User: The target is phosphohistidine phosphatase from Hyphomicrobiales.

Target sequence: MLQLILLRHAKTERSSPNGDHGRKLTDRGERDAALIGKHLRERGLVPDLALVSDSERTRQTFDIVTAQFDRTIEQHLDPELYLADSATLLKAAMKTPPPAERIMIIAHNPGMGELAHSLATLSGSPDTIDHFPTAALAVFAFDAPEWIDLNAAKAHLAYFTTPKLLRPDSDDGDD

Starting minibinder: MLTFAEFREALADNPPGIREQYRAYLREARERVRAEVGEGEPFTIADLLKILEAADKAQDAVEAKLYEKYKAAQ

Structure prediction before any mutation:
């Protein structure tokens, strides 16, 4: 059983002197990333490695999320994931070498939301993932022995959450 | 001035019609691949890649037209 964790980067400042690629997380985004990382640890969903877009906001999201874990997570920075479409994101997952069985992709919409919705639809849950907000988290399971063998796998939506779902009464924050 | 990819990211959360349009293209591509693989056959991930690539291509074409309007307004 292989697991794919899709994580959209956390809430990000609207602009940066270093352009879009250099936009940084807001204070709210940092708190949301920490919340998601703690949640992943508590559910036993710590990944074997992460495929991360090389932008500042995705790298910051990786750093804060994985700081909640009890071990170092192998990071694969990939510029091709920066603002990648859904097919590119899925192809990146399929290229994962053994022995990794649980991987996390940290990237951007619209590709992340489109991929999450499409995989949920394949698993019979089309309305579960309507919107994929910042720091949204989706976990898919595949019945395949290795990532290169996914061509025969059937996706199954194992879990979906967002920072809002984890703390709905406290998300009006002072950001 | 945003690049095309940055423009697409900005569109993703607004308006909702962009997501509905992608879903229409996804449905159309799924129906086409269903016809190719046969009724009752489960889709493989390779079939899903075909569906995603077709939907992405169709969506890119529409958003490229919107992007040209955005650039002209700058």
């Amino acid at each position: 059983m292989l697991q794919l964790i899709l994580l959209r980067h956390a809430k990000t400042e609207r602009s940066s002197p270093n352009g879009d690629h250099g936009r940084k997380l807001t204070d709210r985004g940092e708190r949301d990333a920490a919340l998601i990382g703690k949640h992943l640890r508590e559910r036993g969903l710590v990944p074997d490695l992460a495929l991360v877009s090389d932008s500042e906001r995705t790298r910051q999201t990786f750093d804060i999320v994985t700081a909640q874990f009890d071990r170092t997570i192998e990071q694969h920075l990939d510029p091709e994931l920066y603002l990648a479409d859904s097919a590119t994101l899925l192809k990146a997952a399929m290229k994962t070498p053994p022995p990794a069985e649980r991987i996390m992709i940290i990237a951007h919409n619209p590709g992340m939301g489109e991929l999450a919705h499409s995989l949920a639809t394949l698993s019979g849950s089309p309305d579960t993932i309507d919107h994929f907000p910042t720091a949204a988290l989706a976990v898919f399971a595949f019945d395949a022995p290795e990532w290169i063998d996914l061509n025969a796998a059937k996706a199954h939506l194992a879990y979906f959450t967002t920072p809002k779902l984890l703390r709905p009464d406290s998300d009006d924050g002072d950001d | 001035m945003l690049t095309f990819a940055e423009f697409r990211e900005a569109l993703a959360d607004n308006p909702p019609g962009i997501r509905e349009q992608y879903r229409a293209y996804l449905r159309e591509a799924r129906e086409r691949v269903r016809a190719e693989v046969g009724e009752g056959e489960p889709f493989t991930i390779a079939d899903l890649l075909k569906i995603l690539e077709a939907a992405d291509k169709a969506q890119d074409a529409v958003e490229a037209k919107l992007y040209e309007k955005y650039k002209a307004a700058q």

Nothing here is assayed: the structures and binding effects are all model predictions.

What does the binder mutation D13E do?

Expert: It is predicted to be neutral. In the binder's first helix, D13 forms a salt bridge with target R8, which the longer glutamate only grazes here. That pairing seems to tolerate some loosening. The starting design remains the reference.

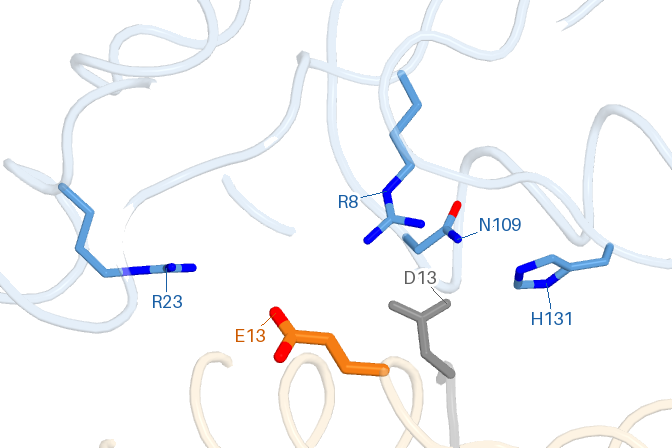
D13E near target R8, R23, N109 and H131, with the old side chain gray, the new one orange and target residues blue. The close-ups each come from a single predicted structure, whose polar contacts are dashed; the text follows the consensus of the predictions, so the two can differ.

User: What about E6N/D13T/Y22Q/L48K?

Expert: This is a far poorer predicted binder. It has no reliable placement on the target, so only the old contacts offer clues. Binder L48, in the third helix, lies against target L90, L119 and L122, where a charged lysine is probably costly. The other mutations remove the acid that pairs with target R8 and alter side chains touching target D20 and E114, so the blame may be shared.

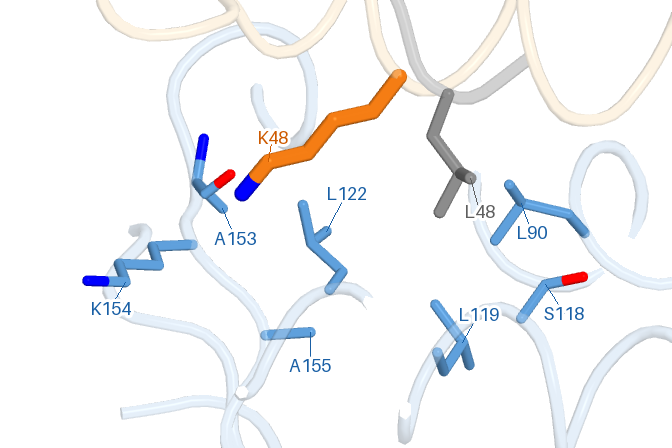
L48K, overlaid on the reference pose, with target L90, L119 and L122.

User: And E9A/T44S/I45P/L49S?

Expert: These are predicted to be strongly deleterious, and the modelled pose is uncertain. In the reference, binder E9 forms salt bridges with target R23 and R57, which alanine cannot make. Binder I45 and L49 cover a hydrophobic patch around target L90 and M94. Serine is small and polar for that surface, while proline lacks the amide hydrogen that could support I45's backbone bond to target N151. Any of these could contribute.

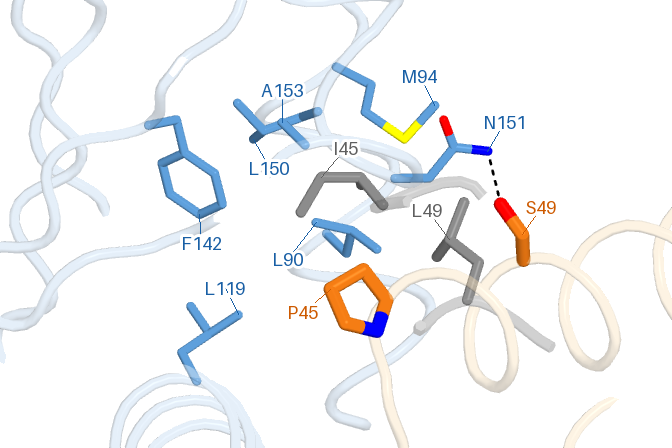
I45P and L49S with target L90, M94, F142 and N151.

User: How does I45V/L52N fare?

Expert: The pair gives a poorer predicted binder. Valine still reaches target L90, F142 and L150, but loses M94 and the backbone bond to N151. Binder N52 hydrogen-bonds to target S118, where leucine rested against S86, A87 and L90. The new bond apparently cannot repay the lost nonpolar contact, though neither mutation is tested alone.

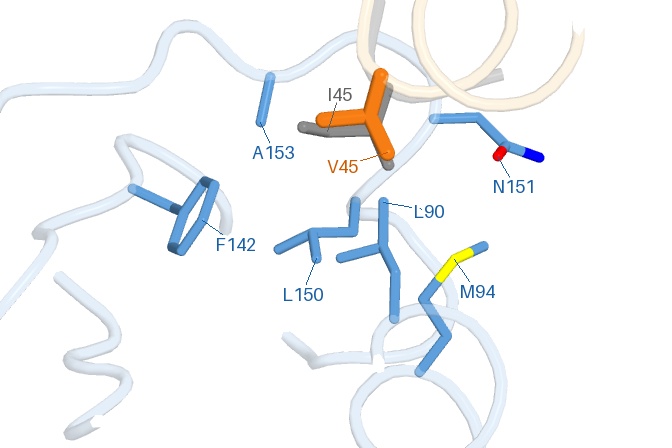
I45V with target L90, M94, F142 and L150.

User: What happens with G17A?

Expert: G17A is predicted to be beneficial and becomes the reference. Neither residue makes lasting contact with the target, so the interface does not explain the gain. Alanine favors helices more than glycine does, and may steady the binder's second helix.

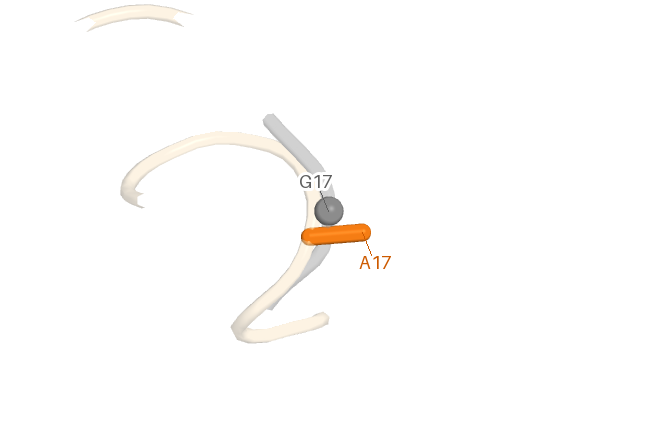
G17A, with no target residue close enough to draw.

User: What follows from E9K/D13S?

Expert: The result is a poorer predicted binder. Binder E9 hydrogen-bonds to target H9 and pairs with R23 and R57; lysine gives these up and brings positive charge near target R8 and R57. Serine also drops position 13's salt bridge to target R8. This arginine-rich site, fitting for an enzyme that handles phosphate, seems to prefer acidic partners.

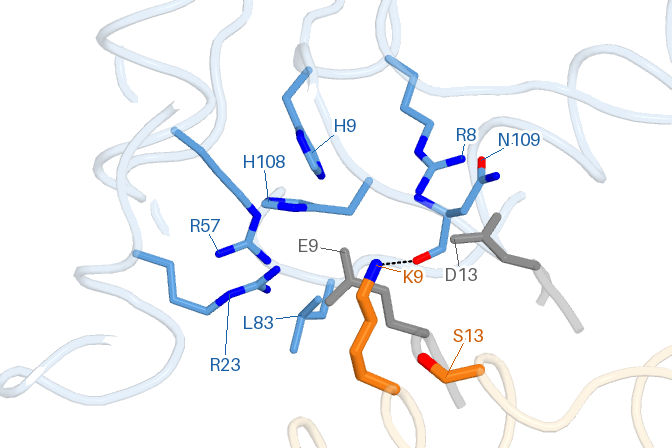
E9K and D13S with target R8, H9, R23 and R57.

User: What is the effect of A5Q/D56N?

Expert: Together they are predicted to be neutral. Glutamine touches target L83 just as alanine does. In the binder's third helix, D56 sits near two target acids, D85 and E114. Asparagine removes that like-charge pairing and keeps the hydrogen bond to target S86, but loses one to the A87 backbone. These effects may offset each other.

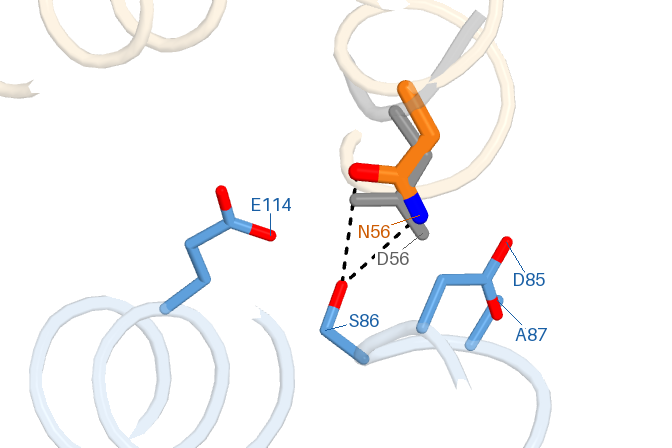
D56N with target D85, S86, A87 and E114.

User: And D56H?

Expert: Predicted binding is essentially unchanged. Histidine removes the negative charge and hydrogen-bonds to target D85, but gives up the bonds to S86 and A87. This looks like an even trade, and G17A remains the only mutation carried forward.

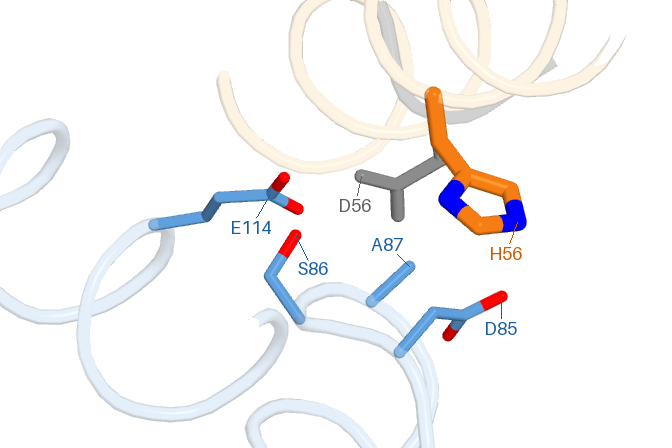
D56H with target D85, S86, A87 and E114.

User: How about E9D/R23L?

Expert: That makes a much poorer predicted binder. The shorter D9 keeps the salt bridge to target R57 but loses target H9 and R23. The binder's own R23, in its second helix, hydrogen-bonds to target H117 and holds D130 through a salt bridge and a bond to its backbone. Leucine merely leans on H117. Two polar anchors weaken at once, so their shares cannot be separated.

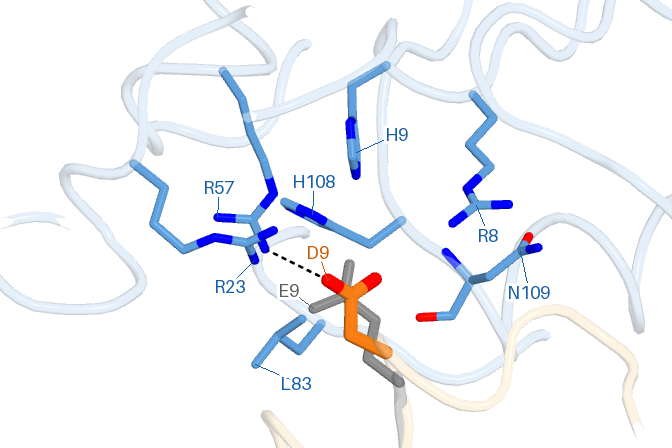
E9D with target H9, R23, R57 and L83.

User: What does L26F/F43L change?

Expert: The pair is predicted to be neutral. Binder position 26 meets target S118 with either side chain. In the loop before the binder's third helix, L43 settles against target L122, which F43 only brushes in the reference. Both sites appear to accept either hydrophobic shape.

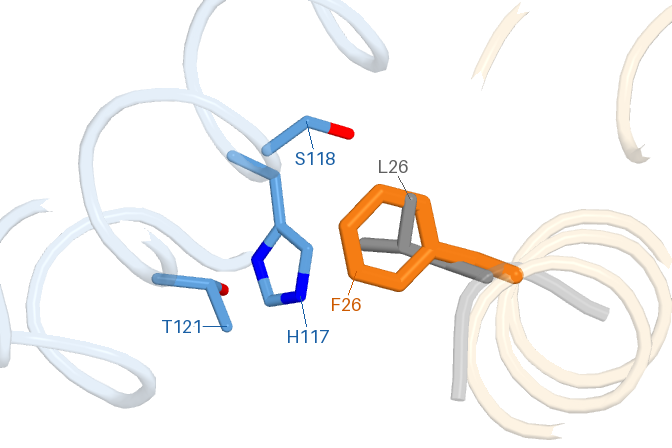
L26F with target H117, S118 and T121.

User: What about R23K/L49A/I51R/L52M?

Expert: The predicted effect is strongly deleterious, with no trustworthy bound arrangement. Lysine keeps the charge at binder position 23 but has fewer ways to hydrogen-bond with target H117 and D130. Alanine shortens binder L49, which covers target L90, K91 and M94, and methionine reshapes L52 beside A87 and L90. Binder I51 has no stable target contact, but arginine there might disturb the fold. No single cause stands out.

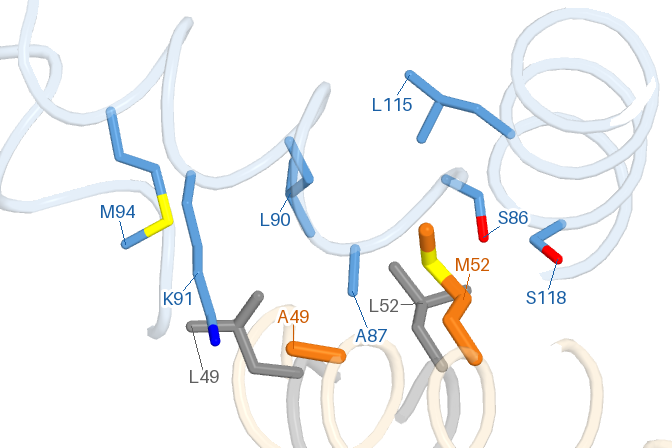
L52M and L49A with target A87, L90, K91 and M94.

User: And R30S/F43L?

Expert: This is neither a better nor a poorer predicted binder. Serine loses binder R30's contact with target L122, and L43 only skims that residue. The R30 contact therefore seems dispensable here.

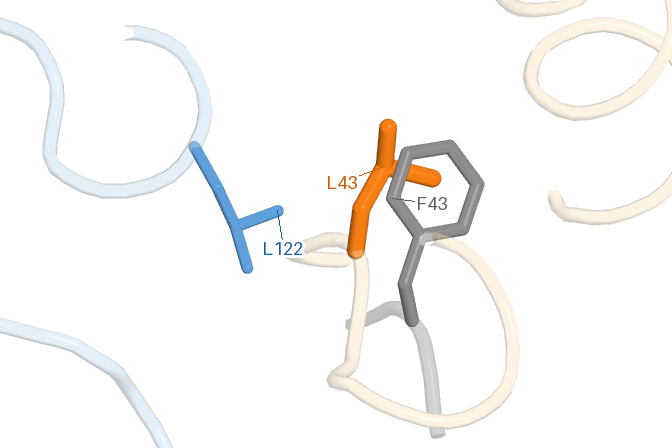
F43L beside target L122.

User: What does A12L do?

Expert: A12L is predicted to be deleterious. Binder A12 fits against target N109 and P110, whereas leucine retains only P110. The larger side chain probably suits this close approach poorly and shifts the binder, consistent with binder L52 losing target L90 farther away.

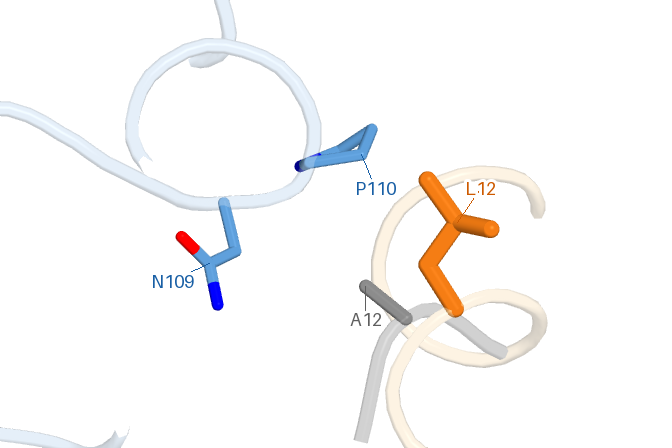
A12L with target N109 and P110.

User: How does R19Y/R23F/F43Y/L48Y fare?

Expert: It is a far poorer predicted binder. Binder R19 and R23 both form salt bridges with target D130, and the aromatic replacements lose them, although F23 still touches H117 and D130. Binder Y43 reaches target L122, while Y48 contacts L119 and L122 but gives up L90 and A152. Lost charge pairing is a plausible cause, possibly compounded by bulk at position 48.

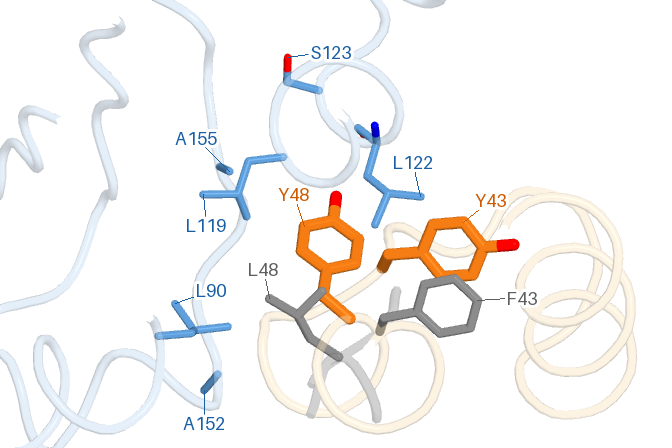
L48Y and F43Y with target L90, L119, L122 and A152.

User: What comes of T44V/D56N?

Expert: The pair yields a better predicted binder and becomes the reference. Binder T44 has no persistent contact in the previous reference, whereas valine nestles against target A152 and A153, and neighboring binder P42 gains target K154. Binder N56 keeps the bond to target S86 without a like charge near D85 and E114. Since D56N is neutral alongside A5Q, a snugger loop may matter more, but T44V is never isolated.

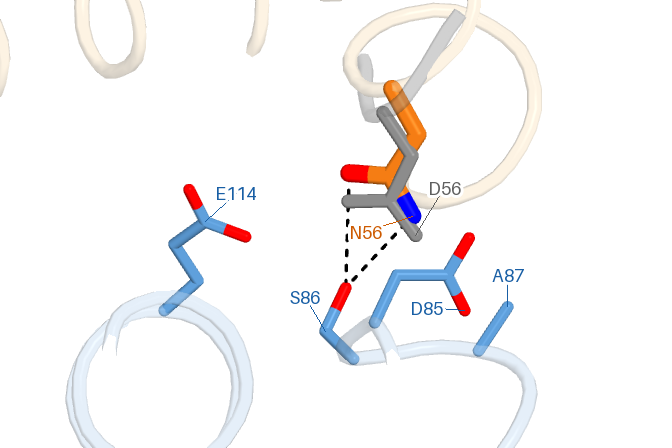
D56N with target D85, S86, A87 and E114.

User: And F43L/V44T/L48A/N56D?

Expert: These are predicted to be deleterious. They undo both mutations from the previous step, returning an acid beside target D85 and E114, though T44 does hydrogen-bond to the target N151 backbone. Binder L43 keeps target L122. Alanine at 48 scarcely reaches L122, where leucine spans target S118, L119 and L122. The reversions and the thinner hydrophobic contact may both count.

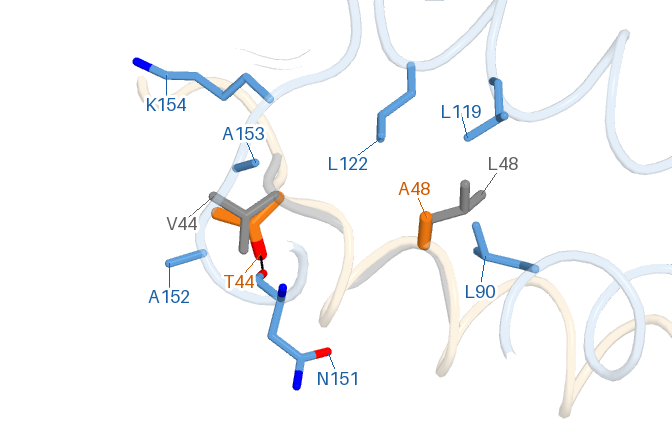
V44T and L48A with target L119, L122, N151 and A152.

User: What about D13E/Y22F/R34Q/E63L?

Expert: This set is predicted to be beneficial and becomes the reference. Binder E13 keeps the salt bridge to target R8, while F22 stays against target E114 but loses tyrosine's hydrogen bond to S86. Positions 34 and 63 make no sustained target contact before or after. Elsewhere, binder E6 gains a hydrogen bond to target Y82, and binder R19 loses its salt bridge to D130. The contacts do not clearly explain the gain, and D13E alone is neutral in the starting design.

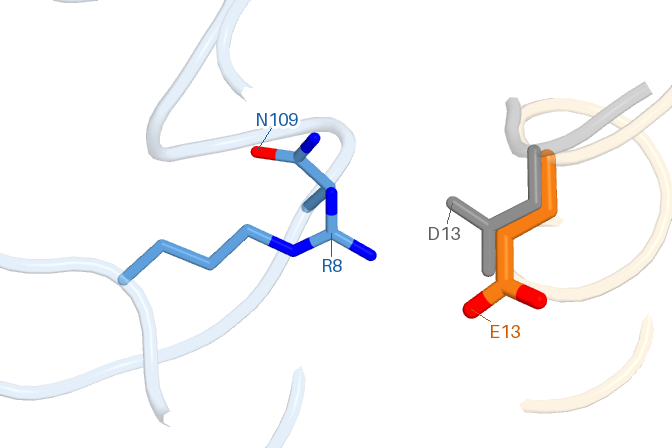
D13E with target R8 and N109.

User: Which design comes out best overall?

Expert: The latest reference, carrying D13E/G17A/Y22F/R34Q/T44V/D56N/E63L. It is a far better predicted binder than the start, with a confidently modelled interface.

Final sequence: MLTFAEFREALAENPPAIREQFRAYLREARERVQAEVGEGEPFVIADLLKILEAANKAQDAVLAKLYEKYKAAQ

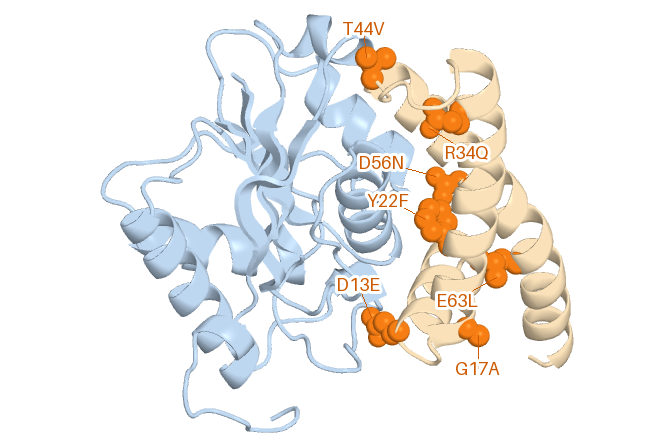
The final complex, with the target pale blue, the binder pale orange and side chains that differ from the start as orange spheres.

User: What does this target want from a binder?

Expert: The predictions favor a hydrophobic face supported by charged anchors, though most evidence comes from combined mutations. Binder I45, L48, L49 and L52 cover the target surface around A87, L90, L119, L122, F142 and L150, and appear to need sizable aliphatic side chains. Backbone bonds from binder positions 45 and 46 to target N151 secure one end, with V44 against target A152 and A153.

For anchors, the predictions favor glutamate at binder position 9, reaching target R23 and R57, an acid at 13 for target R8, and arginine at 23 for target D130. Position 12 does better with alanine than leucine, and position 17 with alanine than glycine. Position 56 accepts several polar residues, with asparagine in the best design, and positions 26, 30 and 43 tolerate some change.

They argue against shrinking the hydrophobic face or making it polar, crowding target N109 and P110, shortening or reversing the acid at binder position 9, and stripping the charge that meets target D130.